# Mutational analysis of an antibody Fv modelled against a DUF3343 protein

The target was a DUF3343 domain-containing protein from Eggerthellaceae, possibly one domain of a longer chain. Its site comprised a helix bearing hydrophobic and acidic side chains, nearby loops and a short strand. All structures were computed, and every effect on binding was a judgement drawn from a model's assessment of the interface, not a measurement.

Target sequence: MASFVIAFDSTHAAIAAQEVLKKPPNGADPVRFSVVSTPAEISAGCGISLSFEAETRINALETLALIHEFYQLASLYERVGDACERRFELLGGGLIGW

Starting Fv: VH: QVQLQESGAEVMKPGASVKISCKATGYTVNGRRMEWMKQRPGGGLEYIGEIHLQYGKTYYNEKFKGKATFTADTSSNTAYMQLSSLTSEDSAVYYCARSRRGSDYWGQGTTLTVSS VL: DIELTQSPATLSVTPGDSVSLSCRASQSVGELTHWYQQKSHEPPRLLIKYASALLSGIPSRFSGSGSGTDFTLSINSVETEDFGMYFCGQSFMIVRTFGGGTKLEIK

The predicted pose of the binder on its target:
Amino acid sequence: MASFVIAFDSTHAAIAAQEVLKKPPNGADPVRFSVVSTPAEISAGCGISLSFEAETRINALETLALIHEFYQLASLYERVGDACERRFELLGGGLIGW
Amino acid sequence: QVQLQESGAEVMKPGASVKISCKATGYTVNGRRMEWMKQRPGGGLEYIGEIHLQYGKTYYNEKFKGKATFTADTSSNTAYMQLSSLTSEDSAVYYCARSRRGSDYWGQGTTLTVSS
Amino acid sequence: DIELTQSPATLSVTPGDSVSLSCRASQSVGELTHWYQQKSHEPPRLLIKYASALLSGIPSRFSGSGSGTDFTLSINSVETEDFGMYFCGQSFMIVRTFGGGTKLEIK
């Protein structure tokens, strides 16, 4: 299991995305997540981010794609490295070009 | 099943404007984003931009700002793209498209011919 | 904008041949490169998502690989229905871009 963070440009999007993950359309399975403070290493439009685990980067990208059906300004990061050198690798999404 | 139905082919004179429609139908249609693409003969695809069908929020590729204008009718799940000040460079096939988990949906394409 | 360069521009083969098509990005796009097939007078058809994930209903002779800037579409034992245009596209940034295409044609 790998750890991922989705960051948002607005608090509205961050709140609304939680509902999409709890009750996805078209019978998709809910995605378990935690609401977290946006990590300082991530430049985003609000201080709220969603943290979740997935087995693969592709599974995490599918979660981002689900959010993007409704809210385009959301970016997916993978948490990499150990506690002393943790980094967030941008996997895709958003206008800002992180 | 999701279908994207575009309006029919258009033949236009330089300087005119045209409005292309894309109607979304199917069980998965819920006021989501609609993307627009351009394809000239022999050329690759170009992303024009997108509109959110429910909220009307738009994003334009800088290359097409001033050329393309997106609108939507939320009650009919129909997106519109207006192309203004037509030139021969606007002659192309125009697609509406939307991505969703596990699949891609494209309209059949609208052929625009701009000639004097 | 992220530029995608496809090579070769044209690939002439006999049915049964195995082929590889290249797509190279001007900057890293992670795994957010997708492969499309387009036949004459048809819209593009998505074959492979996220560089390597084969869509349901696409024959297993198609495969994709790569990450970052270099991506490959492979077709093992080309069939007559596979001839047409192939495009790569990236969705790493909101301004999506596409390669110029590779034409797969019968020799």

Numbering is sequential along each chain and follows no antibody scheme. Binder residues are marked heavy or light, and unmarked residues belong to the target. Each step was built on and compared with the best design so far, called the reference.

## Step 1: heavy Arg32Lys/Tyr59Asp/Arg100Tyr/Arg101Lys

Heavy Arg32 lay against Phe70, heavy Tyr59 grazed Gln72, heavy Arg100 met Glu69, and heavy Arg101 formed a salt bridge with Glu62. In essence, the mutations moved predicted binding in neither direction.

Heavy Tyr100 and Lys101 contacted Asn26 instead. The salt bridge disappeared, perhaps offset by new light-chain contacts with Ile58 and Leu91. The starting design remained the reference.

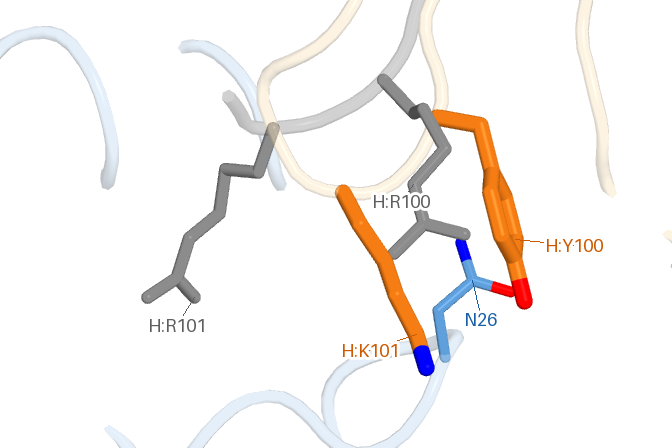
Heavy Arg101Lys/Arg100Tyr near Asn26, with the old binder overlaid on the new pose (old side chains gray, new orange, target residues blue). Each close-up shows one of several predicted models, with close polar atoms joined by dashes; some don't hold up in repeat predictions, and the text doesn't count them.

## Step 2: heavy His52Tyr/Arg101His

Heavy His52, in CDR-H2, hydrogen-bonded to the Phe70 backbone, while heavy Arg101, in CDR-H3, engaged Glu62 and Glu69. The variant's modelled affinity appeared higher than that of the reference, which it replaced.

Heavy Tyr52 bonded to the His68 backbone and covered Glu69, Phe70 and Gln72. Heavy His101 bonded to His68 and the Leu61 backbone, resting on Leu64 and Ala65. Broader ring packing probably outweighed the lost salt bridge, although neither mutation was tested alone.

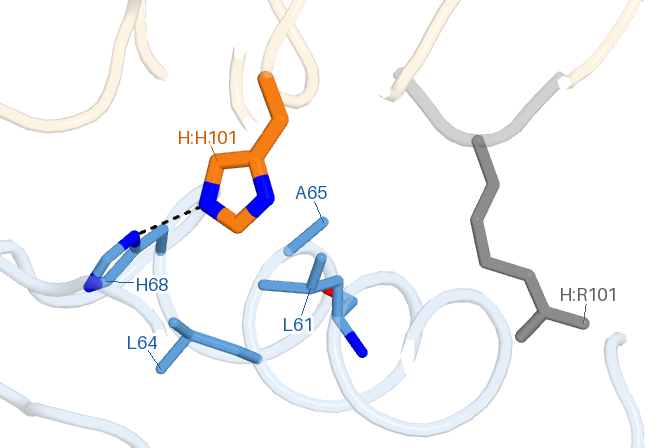
Heavy Arg101His with Leu61, Leu64, Ala65 and His68, the old binder overlaid on the new pose.

## Step 3: heavy His101Met and light Lys49Met

Heavy His101 bonded to His68 and Leu61, and light Lys49, a framework residue, paired with Glu62. With both methionines introduced, computed affinity fell, and the reference stood.

Heavy Met101 lay against Glu62 and Leu66, while light Met49 made no stable contact. Removing the polar partners of His68 and Glu62 was a likely cause.

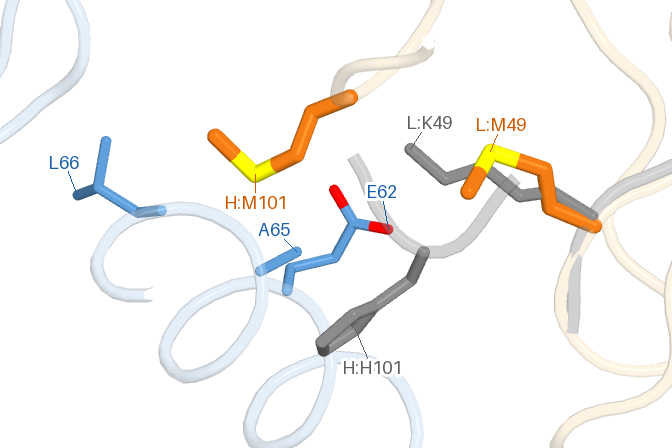
Heavy His101Met and light Lys49Met with Glu62, Ala65 and Leu66, the old binder overlaid on the new pose.

## Step 4: heavy Gly31Lys and light Tyr50Phe

Heavy Gly31 skimmed Glu69 and Phe70. Light Tyr50 covered Ile58, Leu61 and Glu62, hydrogen-bonding to the last. Given these mutations, the model expected unaltered binding, and neither was kept.

Light Phe50 preserved the packing without the hydrogen bond, suggesting that the ring mattered more than its hydroxyl. Heavy Lys31 remained peripheral.

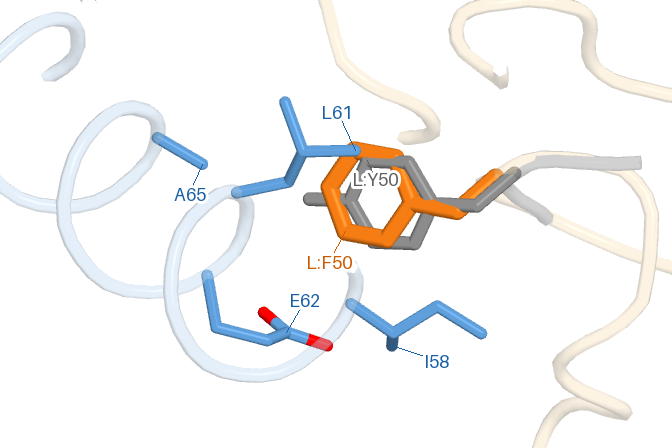
Light Tyr50Phe with Ile58, Leu61, Glu62 and Ala65.

## Step 5: heavy Asn30Glu/Arg32Gly/Gln54Asn

Heavy Arg32 now formed a salt bridge with Glu69, whereas heavy Asn30 and Gln54 lacked stable contacts. The mutant complex was predicted to be tighter and became the reference.

Heavy Glu30 reached Pro25 and Phe70, and heavy Tyr55 gained a bond to the Phe70 backbone, though heavy Asn54 stayed unengaged. Glycine at heavy 32 may have let the loops settle closer, but its contribution was not isolated.

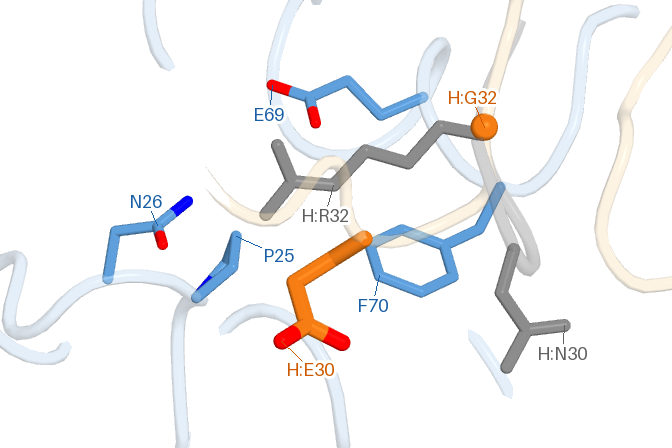
Heavy Asn30Glu/Arg32Gly with Pro25, Asn26, Glu69 and Phe70, the old binder overlaid on the new pose.

## Step 6: heavy Gly102Leu and light Ile94Asn

Heavy Gly102 had no persistent contact, and light Ile94, in CDR-L3, rested on Gln72. The variant's computed binding was on par with that of the reference, which was retained.

Heavy Leu102 met Ala65 and Glu69, while light Asn94 only brushed Gln72, Leu73, Gly94 and Ile96. Heavy His101 lost its His68 bond, possibly cancelling the added packing.

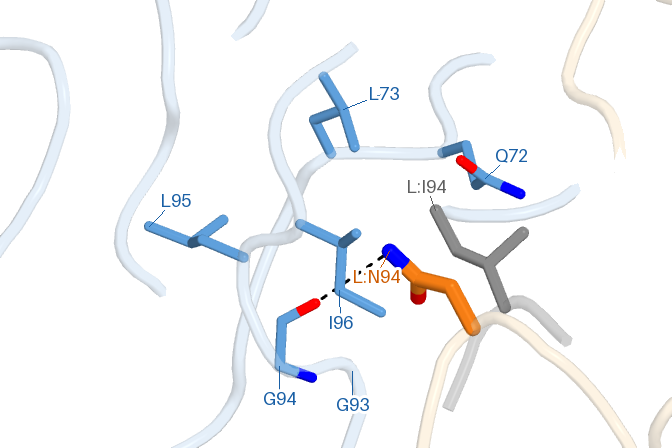
Light Ile94Asn with target Gln72, Leu73, Gly94 and Ile96.

## Step 7: heavy Gly31Trp/Tyr59His/His101Ile

Heavy Gly31 grazed Glu69 and Phe70, heavy Tyr59 contacted Gln72, and heavy His101 bonded to His68. Taken together, the mutations pushed predicted binding downward and were dropped.

Heavy Trp31 met Phe70, heavy His59 added Leu73, and heavy Ile101 lay on Ala65 and Leu66. As with methionine, a nonpolar side chain at heavy 101 forfeited the His68 bond, which may have outweighed these gains.

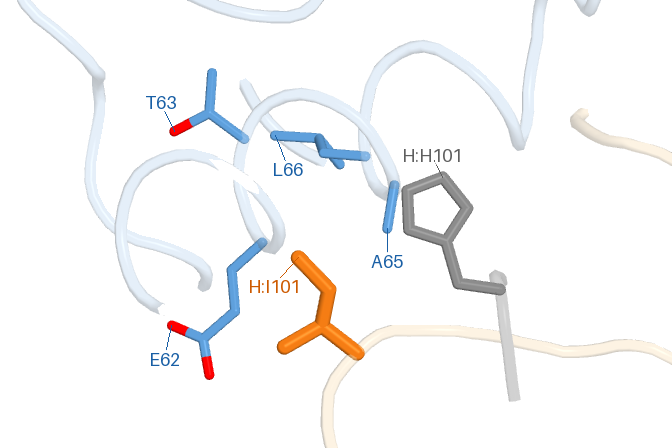
Heavy His101Ile with Glu62, Thr63, Ala65 and Leu66, the old binder overlaid on the new pose.

## Step 8: heavy Gly31Arg/Gly32Ala and light Phe92Leu

Both heavy-chain glycines lightly touched Glu69. Light Phe92 covered the Leu90–Gly92 strand and shared a backbone hydrogen bond with Gly93. The variant's modelled affinity appeared far lower, leaving the reference in place.

The pose shifted, light Leu92 merely grazed Gly92 and Gly93, and heavy Glu30 left Phe70. A flat ring probably suited this glycine-rich surface better than a branched side chain, although replacing the flexible heavy-chain glycines could also have contributed.

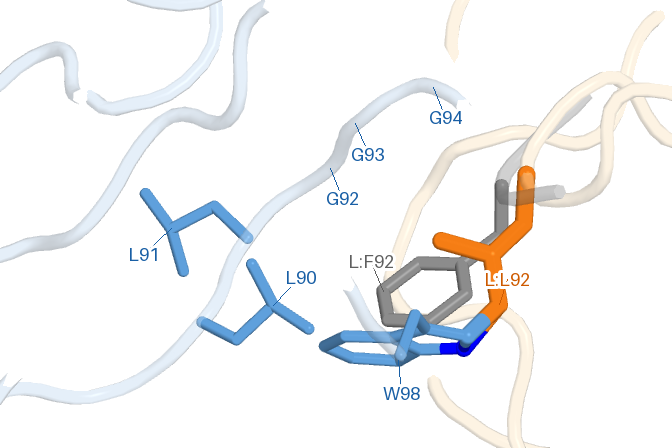
Light Phe92Leu with target Leu90, Leu91, Gly92 and Gly93.

## Step 9: heavy Tyr52Asn/His101Asn and light Phe92Ser

Heavy Tyr52 covered Glu69, Phe70 and Gln72, heavy His101 sat on Leu64 and Ala65, and light Phe92 lay along the strand. With small polar residues introduced, predicted affinity fell sharply, and the variant was discarded.

Heavy Asn101 still bonded to His68, and light Ser92 made a backbone bond with Gly94, but heavy Asn52 scarcely reached the target. Hydrogen bonds apparently could not replace the lost ring packing.

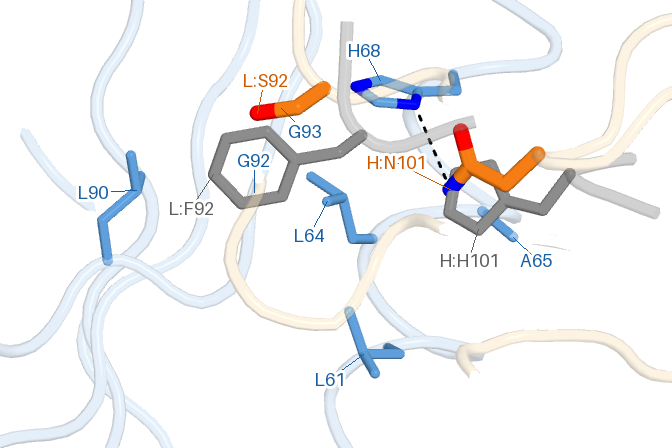
Light Phe92Ser and heavy His101Asn with target Leu64, Ala65, His68, Leu90 and Gly92.

## Step 10: heavy Arg33Lys/Tyr55Ile/Tyr59Leu and light Ser52Tyr

Heavy Arg33 brushed His68, Glu69 and Gln72, heavy Tyr55 bonded to the Phe70 backbone, heavy Tyr59 met Gln72, and light Ser52 grazed Ile58. Given these mutations, the model expected diminished binding, so the reference stood.

Heavy Lys33 gained a backbone bond with Glu69, light Tyr52 lay against Ile58, and heavy Leu59 retained Gln72. However, heavy Ile55 and Glu30 both disengaged from Phe70, which plausibly contributed to the decline.

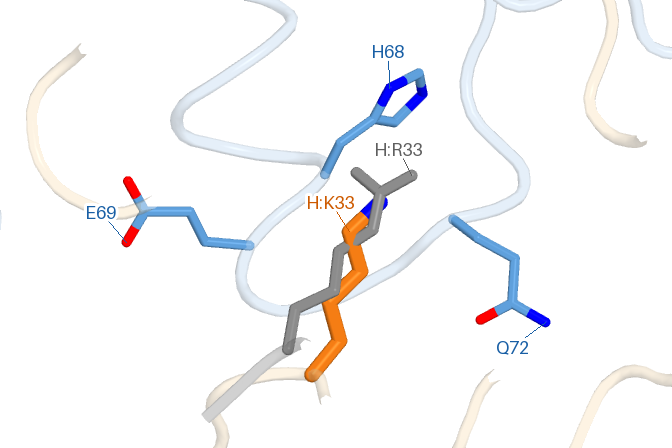
Heavy Arg33Lys with His68, Glu69 and Gln72.

## Step 11: heavy Arg100Thr/His101Arg and light Ile94Asn/Val95Leu

Heavy Arg100 paired with Glu69, heavy His101 bonded to His68, light Ile94 met Gln72, and light Val95 had no stable contact. The resulting complex was predicted to be tighter and became the reference.

Light Asn94 bonded to the Gly94 and Ile96 backbones and, with light Leu95 and heavy Glu50, gathered around Trp98. Heavy Thr100 stayed against Glu69, while heavy Arg101 contacted Glu62, Leu66 and Glu69. Capturing the target's C-terminal tail probably helped. Light Ile94Asn had formed no such bonds in step 6, so its role seemed to depend on the accompanying mutations.

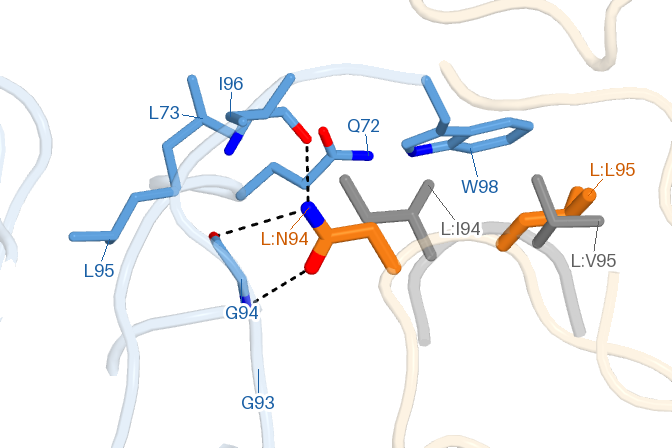
Light Ile94Asn/Val95Leu with target Gln72, Gly94, Ile96 and Trp98.

## Step 12: heavy Ser99Arg and light Leu32Val/Thr33Val

Heavy Ser99 skimmed Glu69, light Leu32 rested on Leu61, and light Thr33 was unengaged. Computed binding for this variant matched that of the reference, which was retained.

The new residues behaved like the old, with light Val32 still reaching Leu61. Heavy Asn54 lost a bond to the Phe70 backbone present in the reference, apparently at little cost.

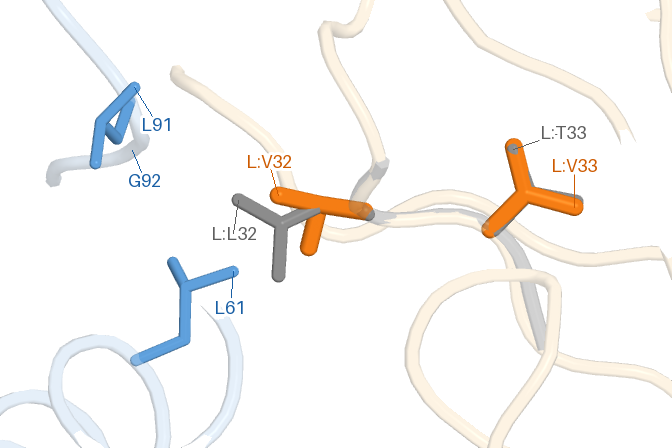
Light Leu32Val/Thr33Val with target Leu61, Leu91 and Gly92.

## Step 13: heavy Thr100Asp and light Glu31Asn/Tyr50Trp

Heavy Thr100 contacted Glu69, light Glu31 grazed Arg57 and Leu61, and light Tyr50 covered Ile58, Leu61 and Glu62. Together, the mutations drove predicted binding steeply downward and were rejected.

The model could not place this variant reliably, so its contacts offered no explanation. Repulsion between aspartate and Glu69, or crowding of the helix by tryptophan, remained conjectures.

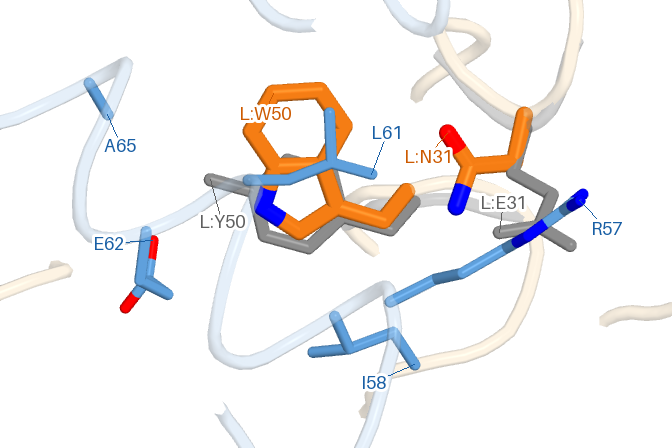
Light Tyr50Trp/Glu31Asn with Arg57, Ile58, Leu61 and Glu62, the variant overlaid on the reference pose.

## Step 14: heavy Asn54Gln/Gly102Arg and light Asn94Leu/Leu95Thr

Heavy Asn54 bonded to Phe70 and the heavy Gly102 backbone to Glu62, while light Asn94 and Leu95 held the tail. The variant's modelled affinity appeared lower, and it was set aside.

Heavy Arg102 formed a salt bridge with Glu62, but light Leu94 lacked the amide that had bonded to the tail, and both chains lost packing against Trp98. Releasing the tail probably cost more than the charge pair returned.

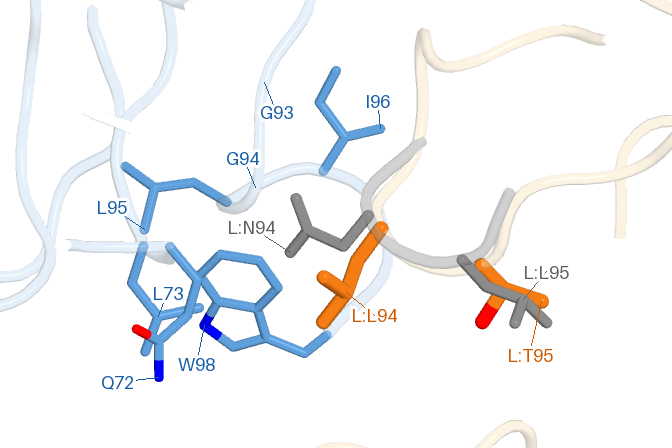
Light Asn94Leu/Leu95Thr with target Gln72, Gly94, Ile96 and Trp98.

## Step 15: heavy Gly31Asp/Tyr52Met and light Asn94Ser

Heavy Gly31 brushed Phe70, heavy Tyr52 spanned His68 to Gln72, and light Asn94 bonded to Gly94 and Ile96. With these mutations introduced, computed affinity dropped markedly, and the reference stood.

Heavy Met52 retained only Tyr71 and Gln72, and light Ser94 only the Gly94 bond. Packing against Trp98 also receded, so the loss likely reflected weakening of two patches at once.

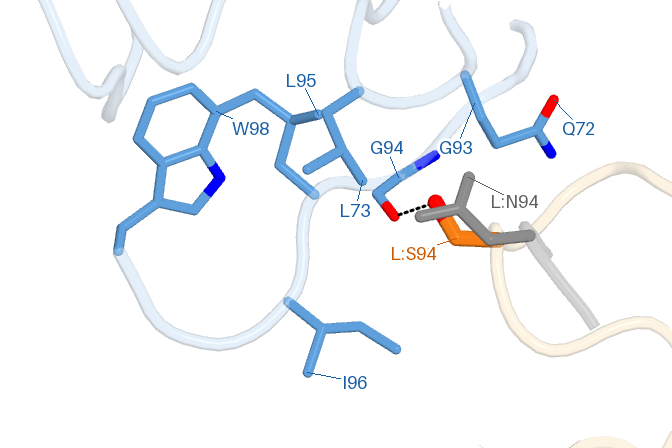
Light Asn94Ser with target Gln72, Gly94, Ile96 and Trp98.

## Step 16: heavy Val29Ser/Asn54Gln and light Arg96Met

Heavy Asn54 bonded to the Phe70 backbone, whereas heavy Val29 and light Arg96 had no lasting target contact. Given these mutations, the model expected greatly diminished binding, and none was kept.

Heavy Gln54 lost that bond, heavy Tyr27 left Asn26, and heavy Arg33 lost its hold on His68 and Glu69. Because the Phe70 bond had seemed dispensable in step 12, heavy Val29 or light Arg96 may have supported the loops from within.

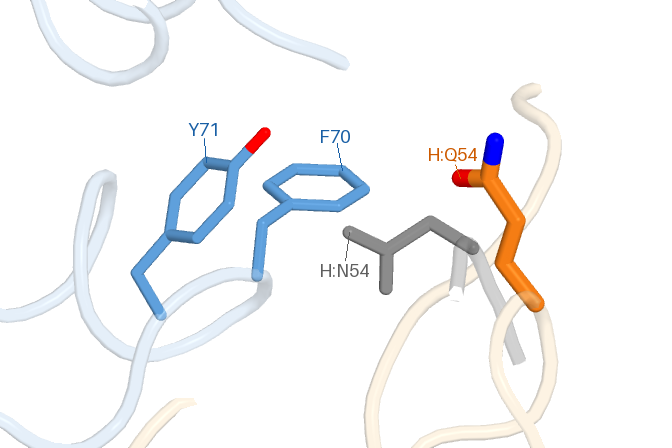
Heavy Asn54Gln with Phe70 and Tyr71.

## Step 17: heavy Asn54Tyr/Arg101Ser

Heavy Asn54 bonded to Phe70, and heavy Arg101 lay across Glu62 and Leu66. The mutant complex was predicted to be looser and was not carried forward.

Heavy Tyr54 found no stable partner, while heavy Ser101 bonded to Glu62 and contacted Ala65 and Leu66. These contacts did not readily explain the result, although losing positive charge beside an acidic helix may have mattered.

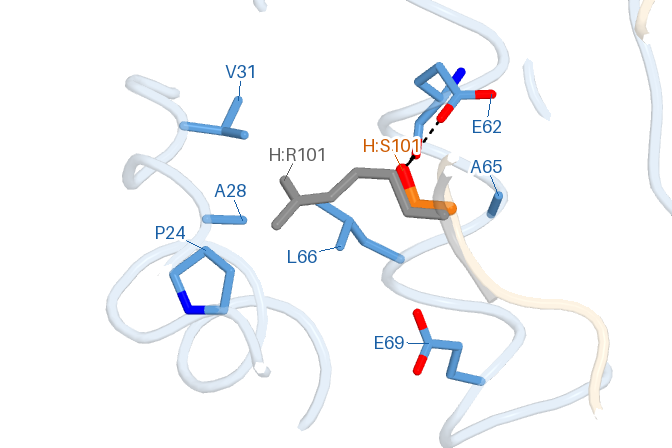
Heavy Arg101Ser with Glu62, Ala65, Leu66 and Glu69.

## Step 18: heavy Glu50Tyr/Tyr59Leu/Arg98Tyr and light Ala53Val

Heavy Glu50 and Tyr59 both engaged Gln72 and Trp98, heavy Arg98 grazed Glu69, and light Ala53 skimmed Ile58. This variant's computed binding was far weaker than that of the reference, which was retained.

Heavy Tyr50 kept the Gln72 bond and light Val53 met Ile58, but heavy Leu59 disengaged, and heavy positions 47 and 50 lost Trp98. Disruption of the pocket around that tryptophan was a plausible cause.

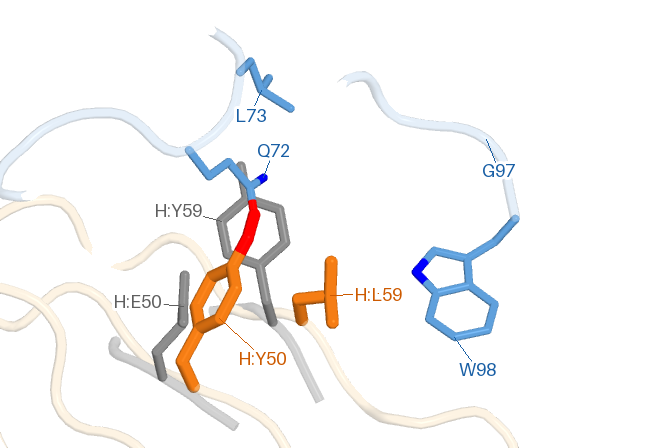
Heavy Tyr59Leu/Glu50Tyr with target Gln72, Leu73, Gly97 and Trp98.

## The resulting design and the target's preferences

The step 11 design was best overall, with predicted binding far stronger than at the start. It carried heavy Asn30Glu/Arg32Gly/His52Tyr/Gln54Asn/Arg100Thr and light Ile94Asn/Val95Leu, with heavy 101 restored to arginine.

Final Fv: VH: QVQLQESGAEVMKPGASVKISCKATGYTVEGGRMEWMKQRPGGGLEYIGEIYLNYGKTYYNEKFKGKATFTADTSSNTAYMQLSSLTSEDSAVYYCARSTRGSDYWGQGTTLTVSS VL: DIELTQSPATLSVTPGDSVSLSCRASQSVGELTHWYQQKSHEPPRLLIKYASALLSGIPSRFSGSGSGTDFTLSINSVETEDFGMYFCGQSFMNLRTFGGGTKLEIK

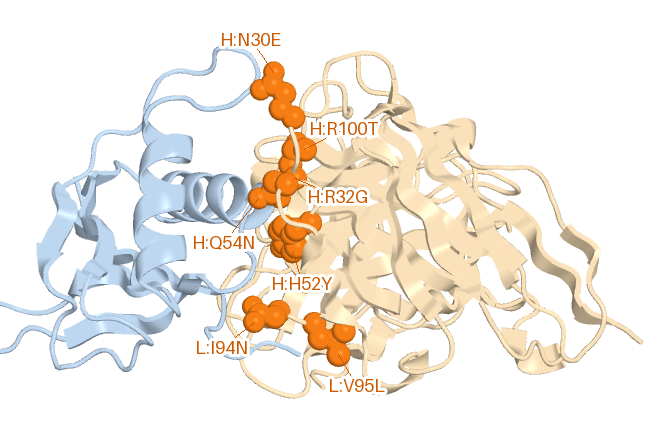
The final complex, with the target pale blue, the binder pale orange and side chains differing from the start shown as orange spheres.

Because mutations were always combined, preferences at individual positions remained inferences. The predictions favored aromatic rings at heavy 52, where tyrosine spanned His68 to Gln72, and at light 92, where phenylalanine covered the strand. Tyrosine or phenylalanine suited light 50 against Ile58 and Leu61. Along the acidic helix, they favored arginine or histidine at heavy 101 and lysine at light 49. The tail was best accommodated by light Asn94 bonding to its backbone, with light Leu95 and heavy Tyr47, Glu50 and Tyr59 surrounding Trp98.

The predictions disfavored variants that removed the rings at heavy 52 or light 92, put nonpolar or small side chains at heavy 101, or opened the Trp98 pocket. They also argued against combining heavy Asp100 with light Trp50, and for caution with possible loop supports such as heavy Val29 and light Arg96. Overall, they favored preserving broad packing and hydrogen bonds to the target's backbone over adding salt bridges.